Substitutions in a minibinder against protease-associated domain-containing protein 1-like

Target, protease-associated domain-containing protein 1-like from Pteriomorphia (possibly a single domain): MTKKVFESLFLTFAVTFLTALCSDVKFATTPDLNLLYTSDNLFMQIVEPEEISYVYKVRPAKNFGGEFEKIYHHVPLVVANPYNGCSELVDKQLVHGAVVLIQRGDCSFVTKTINAENAGAVAVLITDNDTQNDEAQIQMVQDGTEREVQIPSLFLLGKDGYMIKATLEKYHMDSAIINIPFNITGMPTMINQQPPWTLW

Starting binder, 73 residues: MKKPYSEEQKERIRKVGRPAVEAYGKKKGLSPEQVEDLLEVAFELYIEYVSNRDLSDEEVAEFFEKVMKTNIY

The site consisted mostly of target loops. The binder's second helix lay along target Q139 to E146 and reached target R59, K62 and N63. The end of its third helix and its short tail, T70 to Y73, made hydrogen bonds involving backbone atoms with target R104, F109, Q139 and V141. All structures and binding outcomes here were computed, not measured.

D37N substitution and its companion in the first design, written D37→N + F63→Y, amounted to a predicted gain for binding over the start. In helix 2, binder D37 had held a negative charge near target E146, and the neutral asparagine hydrogen bonded to that glutamate instead. Binder position 63, in helix 3, had no consistent contact before or after. Relief of repulsion was the likely explanation, though neither substitution was tried alone. Both were carried forward.

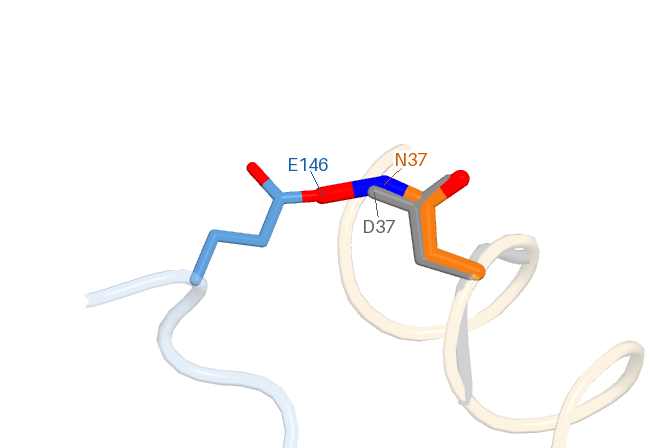
Binder D37→N beside target E146, with the old binder laid onto the new pose, the old side chain gray, the new one orange and the target blue. Each close-up shows one of several predicted models, with close polar atoms joined by dashes; only those that persist from model to model count as bonds in the text.

With T70→S + Y73→H, predicted affinity was neither clearly gained nor lost. Both binder positions kept their backbone hydrogen bonds to target R104, and histidine rested against target C107 and S108 as tyrosine had. Binder Y49 also picked up a hydrogen bond to target D40. Contacts made through the backbone probably tolerated these modest changes. Neither substitution was kept.

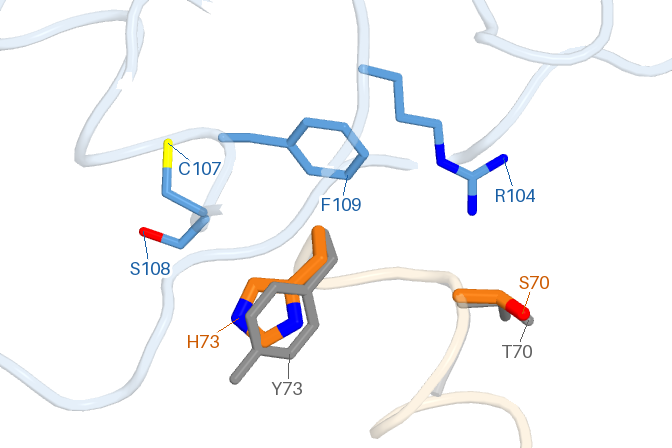
Binder T70→S + Y73→H with target R104, C107, S108 and F109.

Next came R53→D + N71→L, and predicted affinity worsened sharply. In the binder's tail, N71 had hydrogen bonded to the backbone of target Q139. Leucine, which has no polar side-chain group, lay against target I138 and V141 and kept only the backbone pairing with V141. The binder shifted, separating its V41 from target V141 and its L45 from target K62. Binder loop position 53 had no lasting contact either way, so the missing hydrogen bond was the likelier cause.

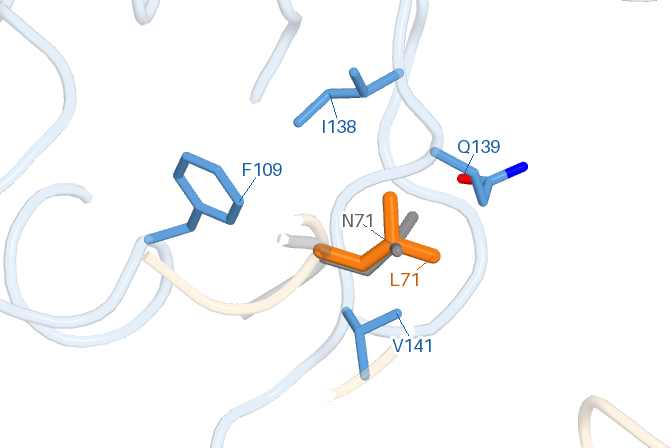
Binder N71→L among target F109, I138, Q139 and V141.

Modelling placed L45→A + R53→G below the best design so far. Binder L45, in helix 2, had spanned target K62, Q139 and V141, whereas alanine only grazed Q139. Binder position 53 again stayed out of the interface. The pose moved, bringing binder E48 against target K62 and binder N71 against target V141, but this apparently did not replace the leucine's nonpolar bulk.

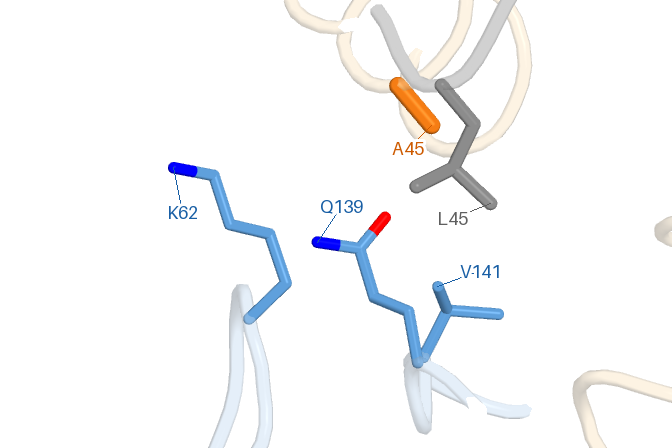
Binder L45→A facing target K62, Q139 and V141.

L45→P + R53→T came out as a predicted loss for binding. Proline left the leucine's three partners and met target Y37, while binder position 53 remained uninvolved. In the altered pose, binder A42, F43 and Y46 reached target N63, V141 and L33 respectively, but binder N37 lost target E146, and binder V41 lost target N63 and V141. Proline cannot donate a helical hydrogen bond, so it may have disturbed helix 2 as well as removing the leucine.

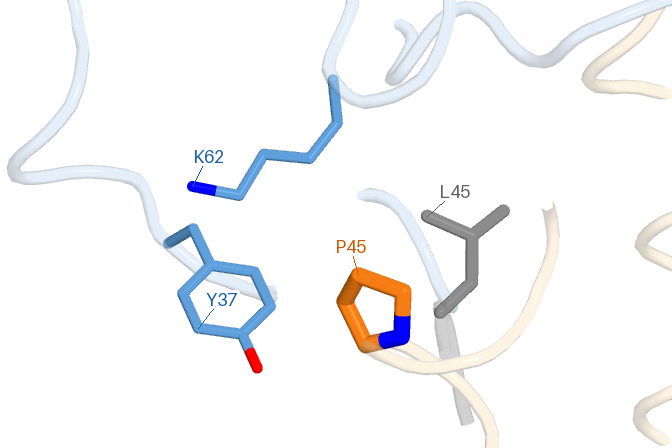
Binder L45→P with target Y37 and K62, the old binder laid onto the new pose.

As a result of V41→T + Y73→H, predicted affinity was gained. Binder V41, in helix 2, had rested against target N63 and V141. Threonine, similar in shape but carrying a hydroxyl, kept the contact with target V141 and hydrogen bonded to N63. Binder H73 reproduced the tyrosine's contacts, as it had earlier, which suggested that the new bond made the difference. Both substitutions joined the best design so far.

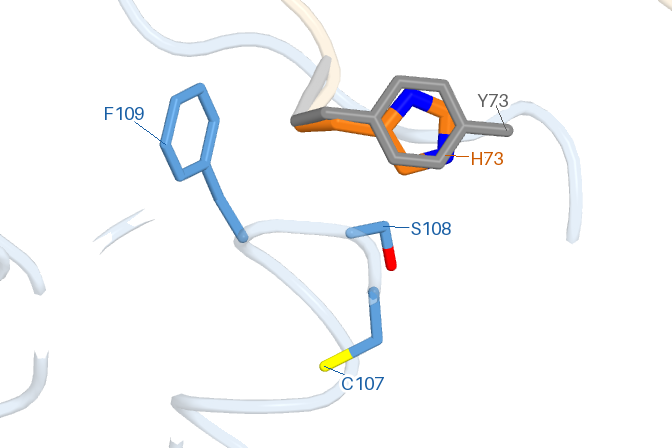
Binder Y73→H beside target C107, S108 and F109.

The next design carried L30→N + Q34→E, and computed affinity improved. Binder loop residue L30 had leaned on target G144, while asparagine only brushed target D143. In helix 2, binder E34 kept the glutamine's contact with target G144 and added T145. Binder N37 now lay against target G144 and hydrogen bonded to its backbone, and binder L38 reached target D143. The pair seemed to seat the helix more closely on this loop, and both were carried forward.

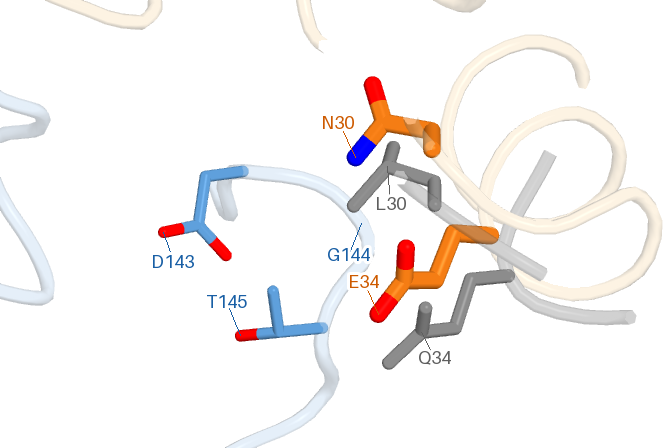
Binder L30→N + Q34→E along target D143, G144 and T145.

The prediction put L38→K + I72→A far below the best design so far. Binder L38, in helix 2, had covered target D143 and G144, while binder I72, in the tail, had touched D143 and paired its backbone with target F109. The variant could not be placed reliably, leaving its contacts unknown. Removing two large nonpolar side chains from the same loop was a plausible cause.

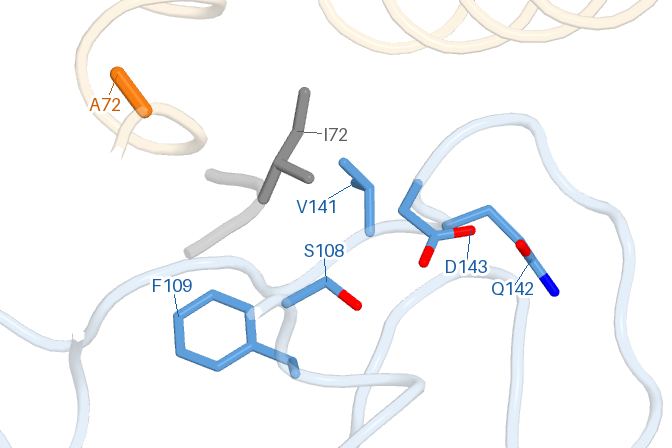
Binder I72→A, laid onto the earlier design's pose, near target F109, V141 and D143.

E34→Y + N37→K was a large predicted loss for binding. Binder E34 and N37 had together held target G144 to E146, and no dependable pose emerged without them. Lysine might have been expected to suit the acidic target E146, but a long side chain and a bulky ring may have fitted poorly so near the loop's backbone.

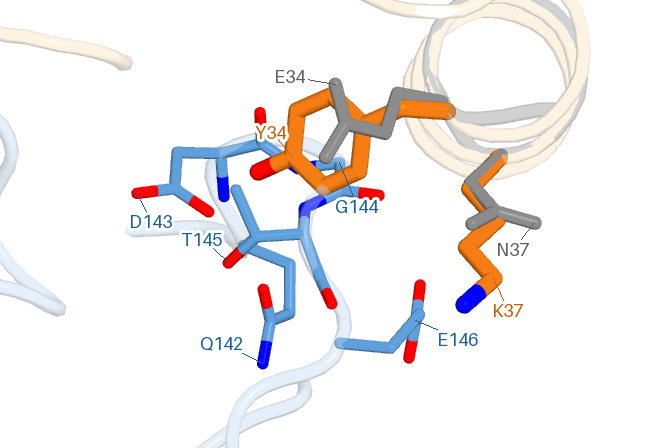
Binder E34→Y + N37→K, laid onto the earlier design's pose, along target Q142 to E146.

With L38→A + E48→D, predicted affinity fell. Alanine at binder position 38 gave up target D143 and scarcely reached G144. Farther along helix 2, binder D48 kept the salt bridge to target K62 and no longer sat near the like-charged target D40. Because the charge pair survived, the lost leucine contacts offered the simpler explanation.

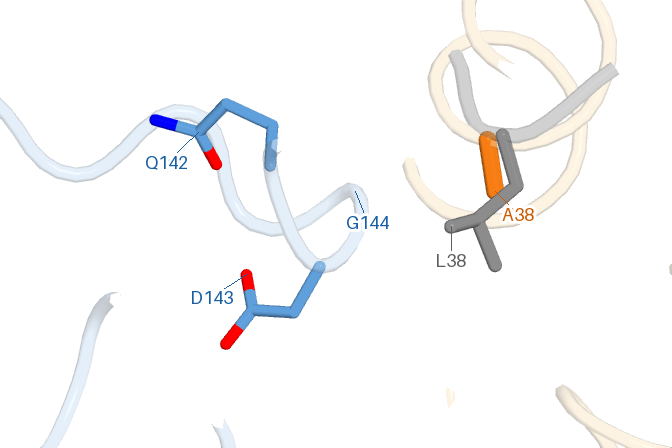
Binder L38→A beside target Q142, D143 and G144.

Then came E34→W + L38→R, for which modelled affinity worsened greatly. Binder E34 and L38 had fitted against target D143 to T145, but the variant's position was too uncertain to read contacts from. Any attraction between arginine and target D143 was apparently insufficient, perhaps because two larger side chains crowded the loop.

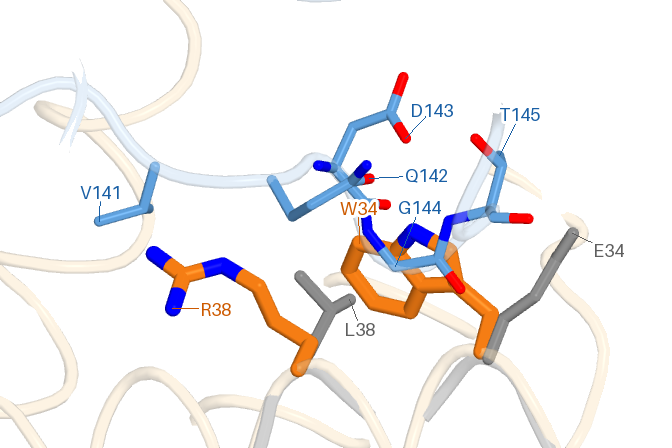
Binder E34→W + L38→R, laid onto the earlier design's pose, with target V141 to T145.

Modelling ranked L38→V + T70→K far beneath the best design so far. Binder T70, ending helix 3, had made a backbone hydrogen bond to target R104 and touched I138. No trustworthy pose was available to explain the drop. Valine may have been too short to replace binder L38 on target D143 and G144, and lysine may have been repelled by target R104.

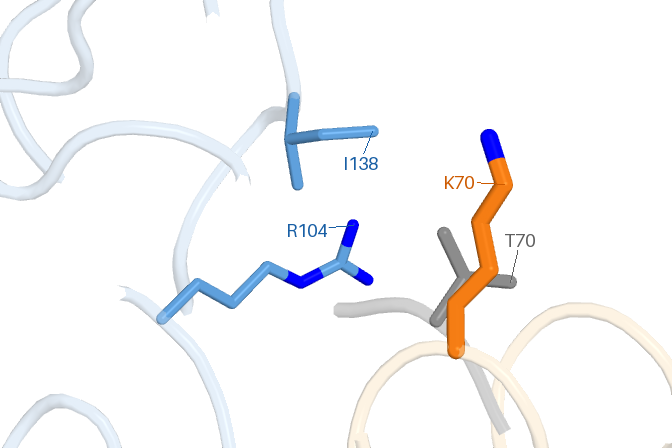
Binder T70→K, laid onto the earlier design's pose, near target R104 and I138.

Y49→E + I72→R amounted to a heavy loss for predicted binding. Binder Y49, in helix 2, had hydrogen bonded to target R59 and Q139, whereas glutamate made neither bond and lay against target Y37. Binder R72 kept the isoleucine's contacts with target F109 and D143. Target V141 lost binder L45 and gained packing from binder N71. The missing tyrosine bonds were the most visible cost, although the arginine could have contributed.

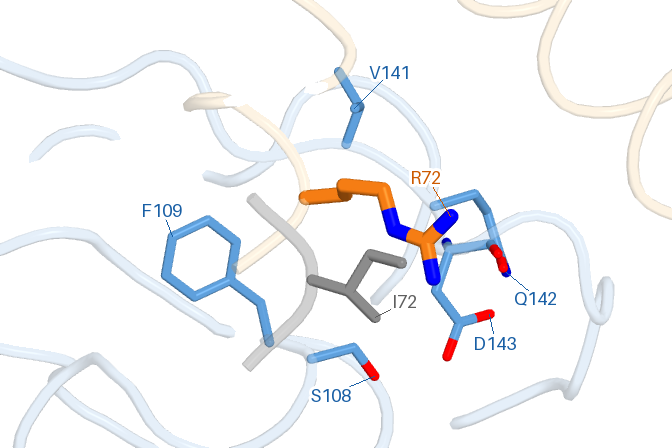
Binder I72→R with target S108, F109 and V141 to D143.

As a result of N37→E + E44→A, expected affinity dropped steeply. Binder E37 lost the asparagine's bond to the backbone of target G144 and, in a shifted pose, touched and hydrogen bonded to target Q142. It also put a negative charge back near target E146, probably reviving the starting design's repulsion. Binder position 44, in helix 2, made no regular contact in either form.

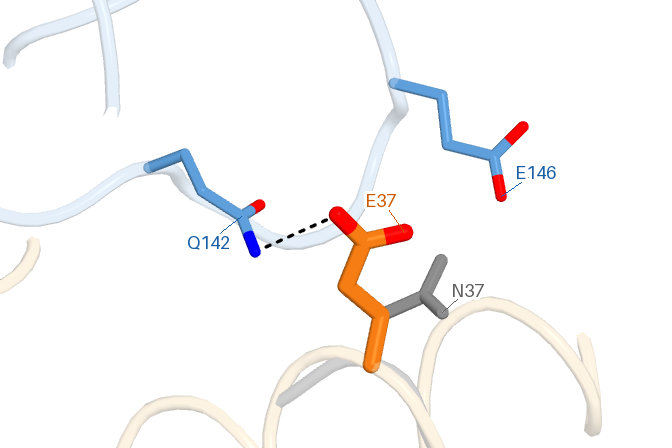
Binder N37→E with target Q142 and E146, the old binder laid onto the new pose.

Another design carried E48→R + Y49→F, and predicted affinity worsened. Binder R48 formed a salt bridge with target D40 but now faced a like charge in target K62, the glutamate's former partner. Binder F49, lacking the hydroxyl, lost both hydrogen bonds and only skimmed target D40, R59 and Q139. The pose moved, and either substitution could have been responsible.

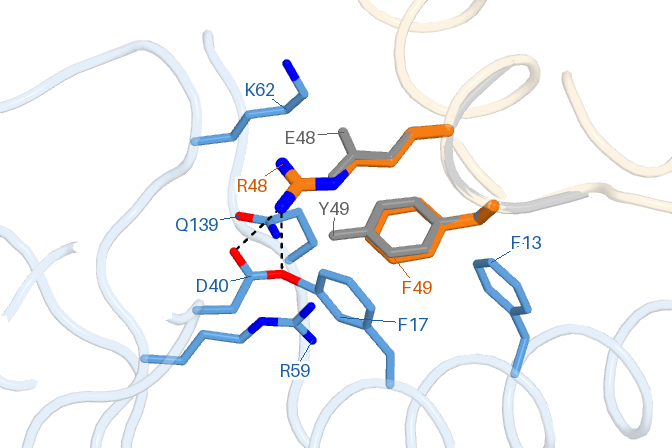
Binder E48→R + Y49→F near target D40, R59, K62 and Q139, the old binder laid onto the new pose.

The calculation placed N37→Q + I72→D far below the best design so far. It gave no convincing arrangement of the complex, so only the old contacts offered clues. Glutamine kept the amide of binder N37 but may have been too long for the bond to target G144. Aspartate at binder position 72 would have set an acid beside target D143, where isoleucine had rested.

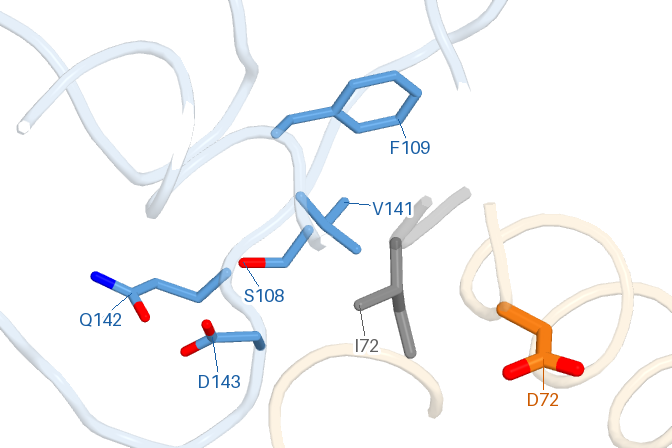
Binder I72→D, laid onto the earlier design's pose, near target F109, V141 and D143.

E48→K + Y49→R was a predicted loss for binding. Binder K48 sat near target K62 and binder R49 near target R59. A salt bridge and the tyrosine's hydrogen bonds thus gave way to pairings of positive charges, whose repulsion probably explained the result.

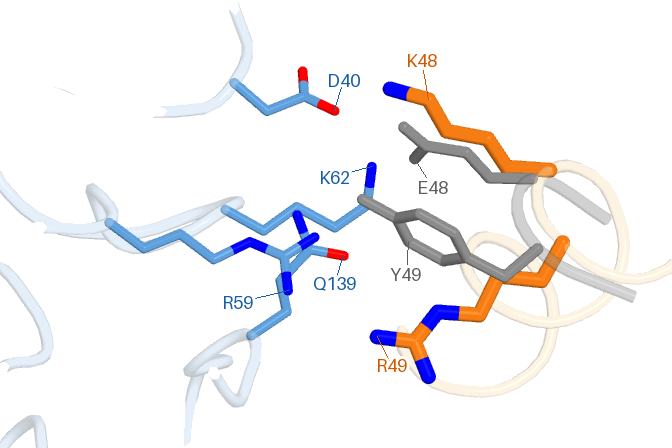
Binder E48→K + Y49→R facing target D40, R59, K62 and Q139.

The best design overall combined L30→N + Q34→E + D37→N + V41→T + F63→Y + Y73→H. It was predicted to bind far better than the start, with a confidently modelled interface.

Final binder: MKKPYSEEQKERIRKVGRPAVEAYGKKKGNSPEEVENLLETAFELYIEYVSNRDLSDEEVAEYFEKVMKTNIH

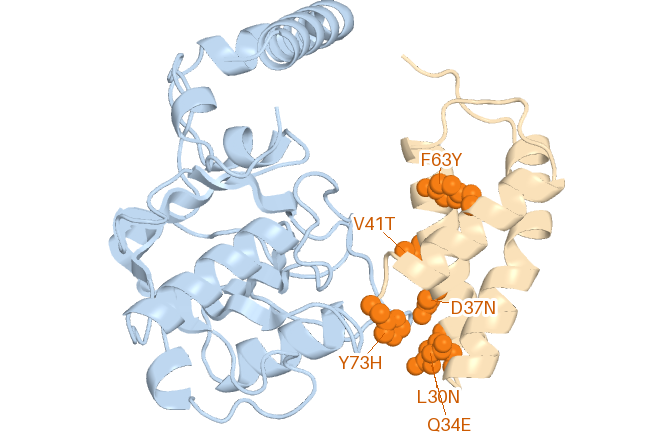
The final complex, with the target pale blue, the binder pale orange and the side chains that differ from the start as orange spheres.

Taken together, the predictions favored an interface carried by binder helix 2 and the tail, although paired substitutions left each position's role an inference. Along target D143 to E146, they favored glutamate at binder position 34, a short neutral amide at 37 and leucine at 38. Farther along the binder helix, they favored threonine at 41 for target N63, leucine at 45 for target K62 and V141, an acid at 48 for target K62, and tyrosine at 49 for target R59 and Q139. At the binder's end, they favored a small hydroxyl-bearing residue at 70, asparagine at 71 for the backbone of target Q139, isoleucine at 72, and histidine or tyrosine at 73.

The predictions disfavored binders with a charged or longer side chain at 37, large rings at 34, smaller or charged residues at 38 and 72, or alanine or proline at 45. Designs with a positive charge at 48 or 70, leucine at 71, or any of the tested replacements for binder Y49 were also predicted to bind less well.